# Fitting a minibinder to a transporter's ATP-binding protein

An arginine sits in a surface loop of our target, with a phenylalanine close by on either side, so that a positive charge lies among oily rings. The target is the ATP-binding protein of a branched-chain amino acid transport system from Chloroflexota, and the binder is a helical miniprotein of 87 residues. Nothing here comes from an experiment: structures and binding effects alike are a model's predictions.

Target sequence: MSEEQMRRPDGEPLLELSGVTKKFEGLVAVSDVDLKVYPREIVSIIGPNGAGKTTVFNLITGIYRPTSGQITLAGKSIVGLNPDQVLERGIARTFQNIRLFNNMTVLENILVGQHSQLKAGVLGALFRWPSVQREEQRARERALTLLSFFGSSLVDRQDEYVVNLSYADRRRVEIARALAASPKLLLLDEPTAGMNEAETREAVQYVRRLRDELGLTILLIEHKLTVTMGISDKIAVLDYGRKIAEGLPEEVRRDKRVIAAYLGQSAEESEQQDAVSEASEQQQSGIEIAESQEIASEASELQEPGGEVTGQQDAELEASESQEPRVSKQQSVIQGNERQEPATGAE

Starting binder: MTEEQKKIQQRVQLTEMLIELMRFMAFKLPGSHPKYARQLIEVLEGPEIDLDKLSRYAAEIIKDPNKNVRRWTEVMQETIRELKELS

Each round makes one or more replacements in the parent sequence, meaning the best design so far, and is judged against it.

## 1. R23→K

R23→K, in the binder's first helix, is predicted to strengthen binding. The arginine lies against target H115 and L118 and hydrogen-bonds to the backbone of S116. Lysine keeps that bond, adds one to the L118 backbone and touches L123. The binder also shifts, pairing its E20 with target R177, so the benefit may be partly indirect. K23 joins the parent sequence.

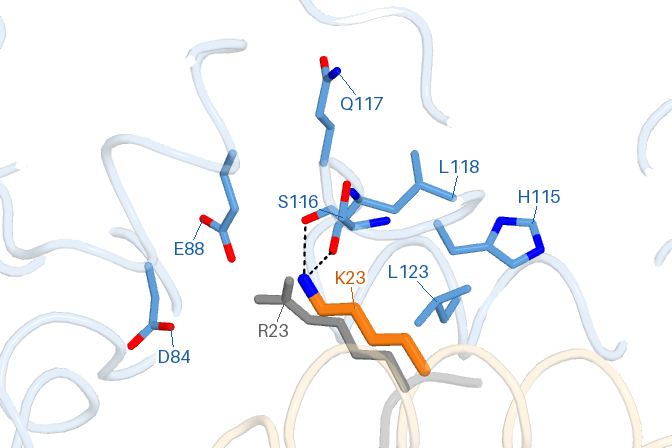
R23→K near target H115, S116, L118 and L123, with the old side chain gray, the new one orange and target residues blue. In every panel, a dashed line is a polar contact in that particular model; the text goes by what most predictions agree on, which may be fewer bonds.

## 2. F27→L

Predicted binding weakens with F27→L. The ring rests on target H115, V132 and E136, whereas leucine meets H115 and G121. Binder K23 also loses its bond to target L118, and binder E20 its salt bridge. This rearrangement may matter more than the missing ring itself.

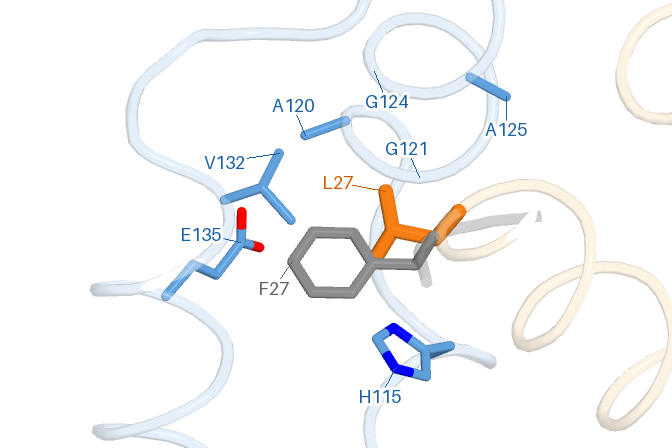
F27→L beside target H115, G121 and V132.

## 3. T15→K

T15→K leaves predicted binding about the same. Threonine hardly reaches the target, while lysine forms a salt bridge with target D84. The new pair may only just repay the cost of taking both charges away from water, and T15 stays.

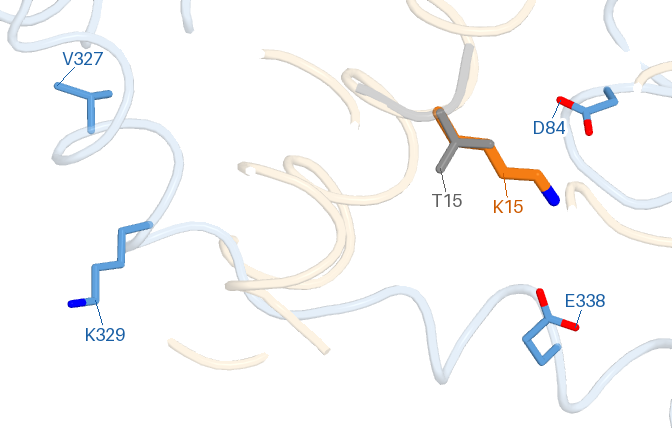
T15→K with target D84 and V327.

## 4. E82→A

E82→A, in the fourth helix, is predicted to weaken binding greatly. Glutamate forms a salt bridge with target R99, the arginine between the rings, and alanine makes no lasting contact. Leaving that charge without its partner is the likely cost.

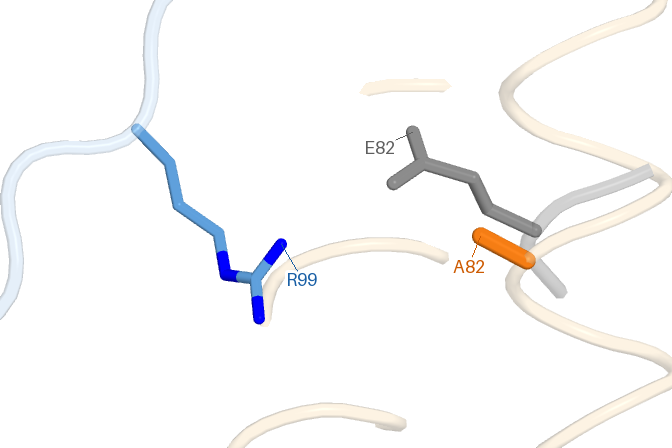
E82→A opposite target R99.

## 5. E48→Y

The model sees little change in binding from E48→Y. This loop glutamate only grazes target S328, and tyrosine finds no stable partner, so the replacement is not kept.

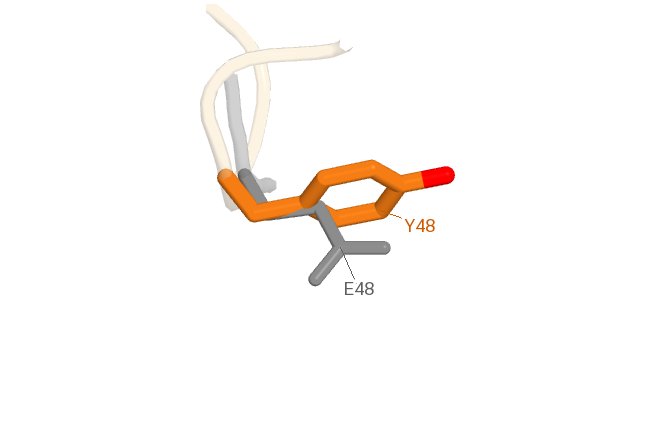
E48→Y, with the old binder overlaid on the new pose and no target residue close enough to show.

## 6. N68→M

With N68→M, expected binding holds level. Neither side chain engages the target steadily from this spot in the fourth helix, and the parent sequence stands.

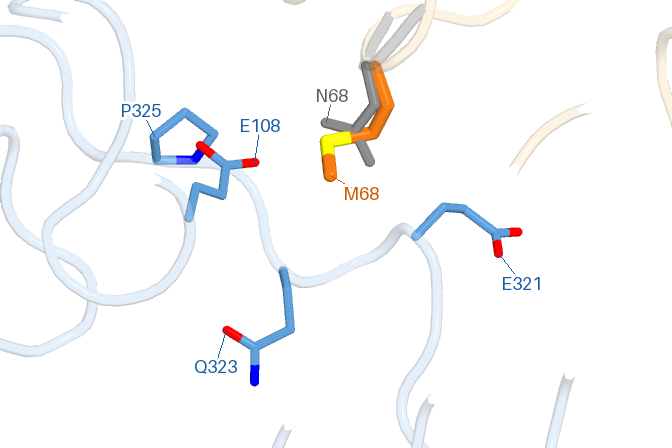
N68→M near target E108, with the old binder overlaid on the new pose.

## 7. P30→R

P30→R is predicted to strengthen binding. Proline, late in the first helix, touches target F127. Arginine keeps that contact, extends along target V132 and forms a salt bridge with E136. A long carbon chain with a positive tip seems well suited to an oily patch bordered by acid. R30 is carried forward.

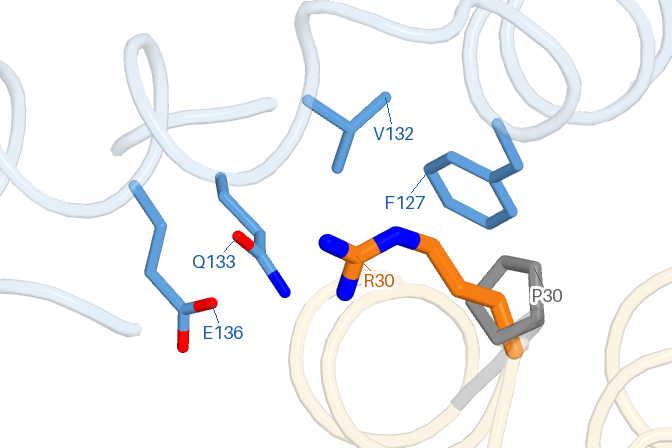
P30→R with target F127, V132 and E136.

## 8. Q13→W/F24→Y/R71→N

Together, Q13→W/F24→Y/R71→N are predicted to weaken binding. Tryptophan still lies on target F95 and R99 but lacks glutamine's hydrogen bonds to R99 and the N97 backbone. Tyrosine keeps the contacts of binder F24. Asparagine still bonds to the target's N103 backbone but gives up the salt bridge with E108 and the contact with Y161. The lost polar links are plausible causes, though no replacement is tested alone.

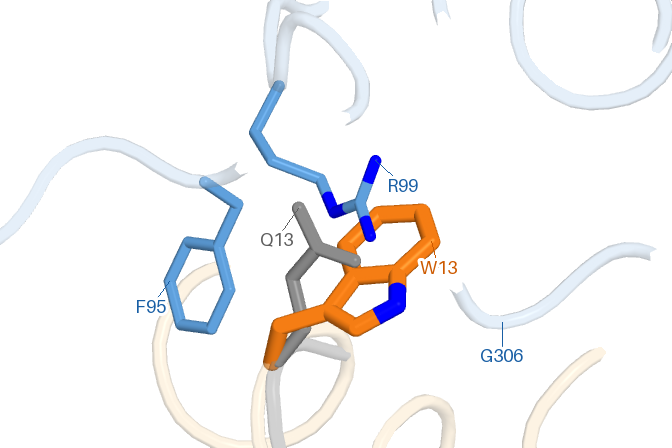
Q13→W by target F95 and R99, with the old binder overlaid on the new pose.

## 9. F27→A

F27→A has little effect on predicted binding. Alanine keeps only the contact with target F127, while binder R30 settles against W129, S131 and E135 of the target, perhaps compensating. The ring is retained but appears dispensable here. Leucine was tried before R30 arrived, so the two results are not directly comparable.

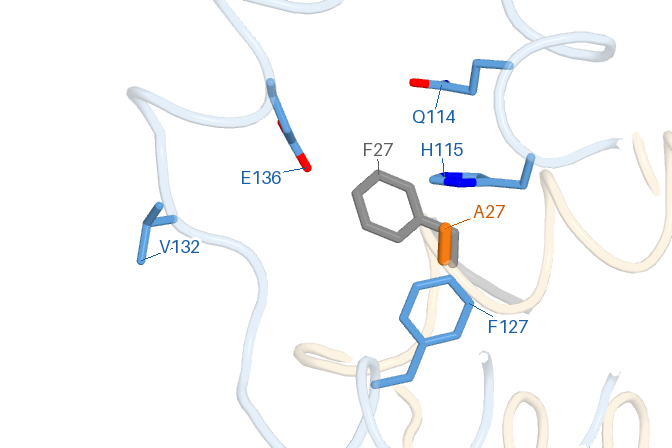
F27→A among target H115, F127, V132 and E136.

## 10. T2→S/Q10→K/P47→E

Computed binding is much the same after T2→S/Q10→K/P47→E. Binder loop positions 2 and 47 lose contact with E318 and S328 in the target's tail, and lysine brings a like charge close to target R99. The contacts do not explain why this is tolerated. None of the three is kept.

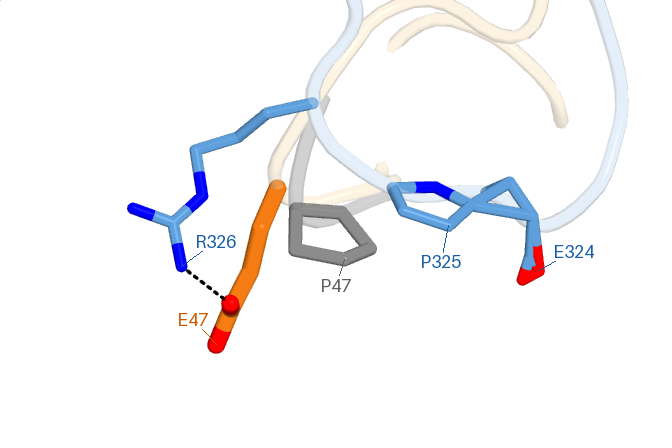
P47→E near target E324, P325 and R326, with the old binder overlaid on the new pose.

## 11. M1→I/Q9→S/M17→Q

The combination M1→I/Q9→S/M17→Q is predicted to weaken binding. Binder M1 has little contact to lose, but serine at position 9 scarcely reaches target F95. Binder M17 nestles among target R99, L100, F101 and R177; glutamine bonds to the R99 backbone but lets go of L100 and R177. Looser packing may be responsible, though the effects cannot be separated.

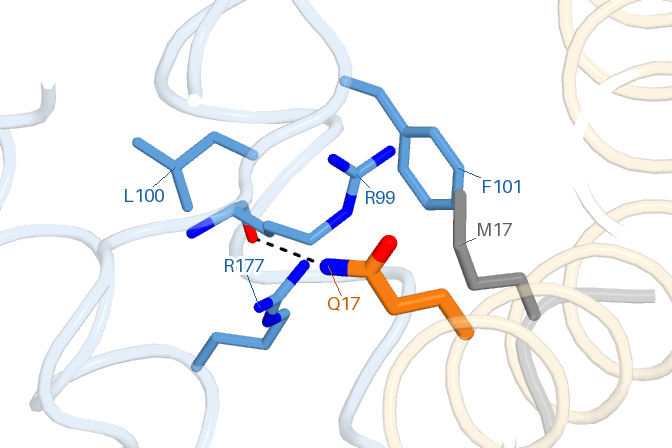
M17→Q with target R99, L100, F101 and R177.

## 12. Q9→E

Q9→E is about neutral for predicted binding. Glutamate stays on target F95 and gains a hydrogen bond to N58, but approaches the negative D189. Gain and repulsion may cancel, and the binder keeps Q9.

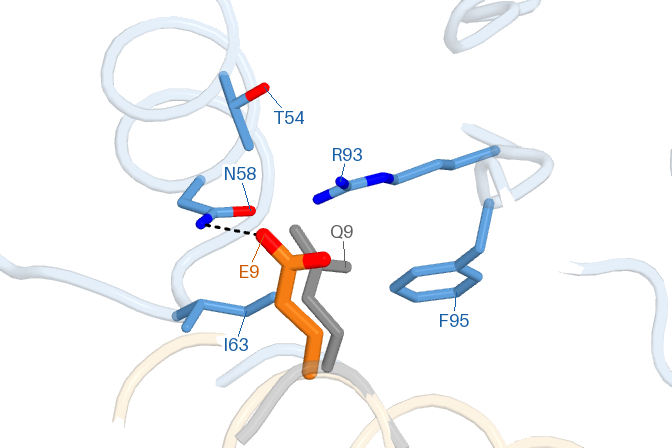
Q9→E near target N58 and F95, with the old binder overlaid on the new pose.

## 13. I8→H/V12→A/E20→G

Made together, I8→H/V12→A/E20→G are predicted to strengthen binding. Isoleucine leans on the target's tail, whereas histidine lies against target I63 and Y64 and bonds to the I63 backbone. Alanine retains only valine's I63 contact, and glycine gives up the salt bridge with target R177. Binder K23 also gains packing against target S116 and L118. The histidine or the smaller side chains may improve the fit, but the credit cannot be divided. All three enter the parent sequence.

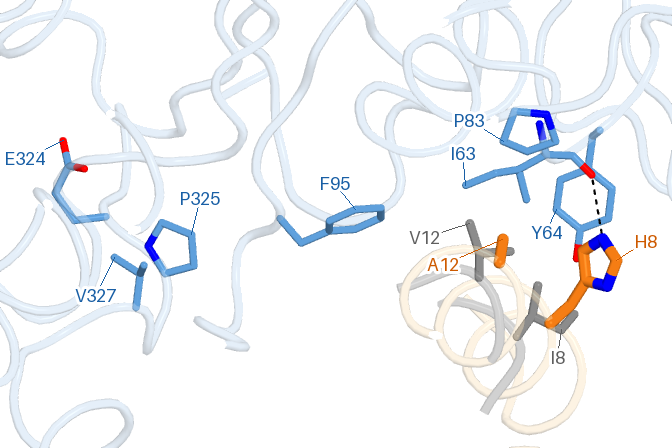
I8→H/V12→A with target I63, Y64, P83 and P325.

## 14. Q9→I/E16→I/M17→K

Binding is expected to weaken with Q9→I/E16→I/M17→K. Binder position 9 trades target N58 and F95 for Y64, and position 16 picks up target P83. Lysine at 17 bonds to the target's R99 backbone but, of methionine's packing partners, keeps only F101. A positive charge may sit poorly near two arginines, although this round does not isolate it.

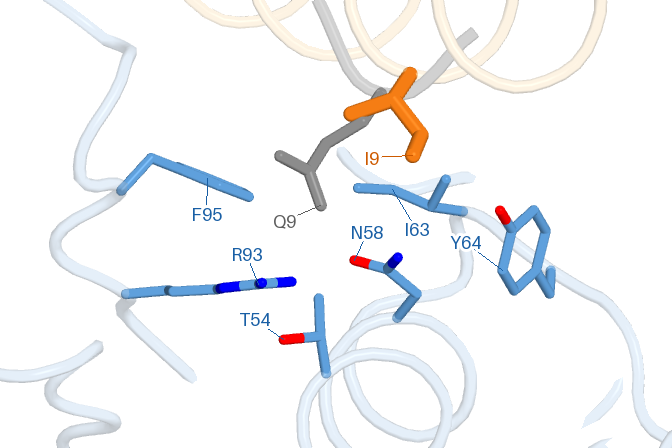
Q9→I among target N58, Y64 and F95.

## 15. Q13→M

Q13→M hardly moves predicted binding. Both side chains lie along target F95 and R99. Glutamine makes no hydrogen bonds in this parent sequence, which may be why a similarly sized nonpolar chain serves equally well. Q13 remains.

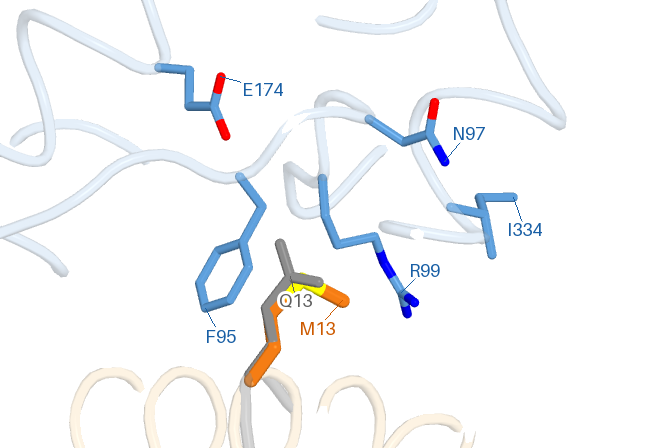
Q13→M beside target F95, N97 and R99.

## 16. E16→L

No clear change in binding is predicted for E16→L. Glutamate only brushes target L87, while leucine rests on P83 and D84. Binder M17 loses touch with target R177, possibly offsetting the gain, and the replacement is set aside.

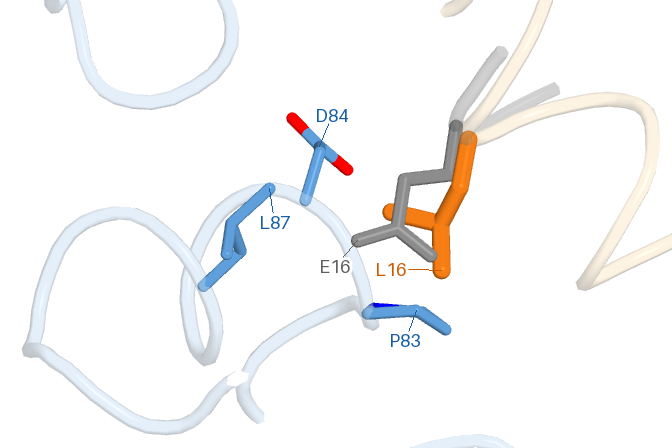
E16→L with target P83, D84 and L87.

## 17. L14→R

L14→R is predicted to weaken binding sharply. Leucine lies against target R99; arginine holds no stable contact, and the binder adopts a different pose. A bulky positive group is probably hard to accommodate so close to R99.

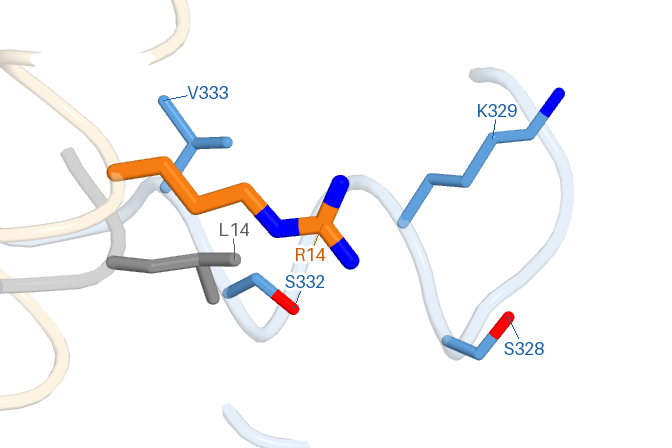
L14→R near target S328, K329, S332 and V333, with the old binder overlaid on the new pose.

## What this target wants

The best design comes from round 13 and carries I8→H/V12→A/E20→G/R23→K/P30→R. It is predicted to bind far better than the start, and its interface is modelled with confidence.

Final binder: MTEEQKKHQQRAQLTEMLIGLMKFMAFKLRGSHPKYARQLIEVLEGPEIDLDKLSRYAAEIIKDPNKNVRRWTEVMQETIRELKELS

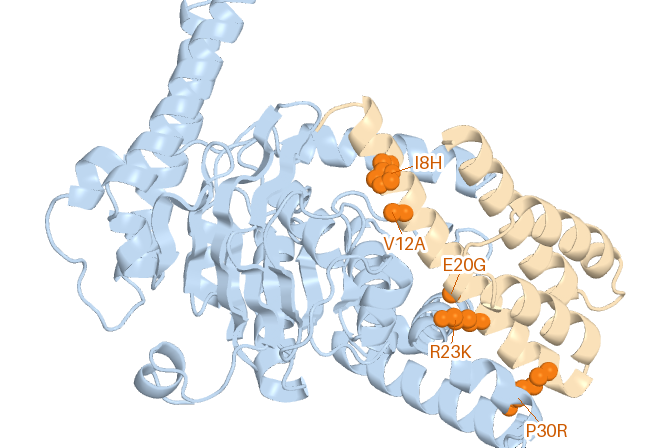
The final complex, with the target pale blue, the binder pale orange and side chains that differ from the start as orange spheres.

The predictions favor surrounding target R99 with an acid at binder position 82 and nonpolar side chains at 14 and, less certainly, 17. Removing that acid or putting arginine at 14 causes the largest predicted losses. Both combinations that place a polar residue at 17 also fare worse, though each changes position 9 too.

Nearby, binder L21, F24, W72 and V75 cover the hydrophobic surface around target F101 and M104, while binder R71 pairs with target E108. These roles rest mainly on the modelled structure.

Along the first helix, the predictions favor lysine at 23 to meet the backbone of target S116 and L118, and arginine at 30 to lie along target F127 and V132. Histidine at 8, facing target I63 and Y64, is favored as a set with small residues at 12 and 20. Leucine at 27 is disfavored in the one setting tried, and little is gained from the replacements in the binder's loops or the extra contacts at positions 15 and 16.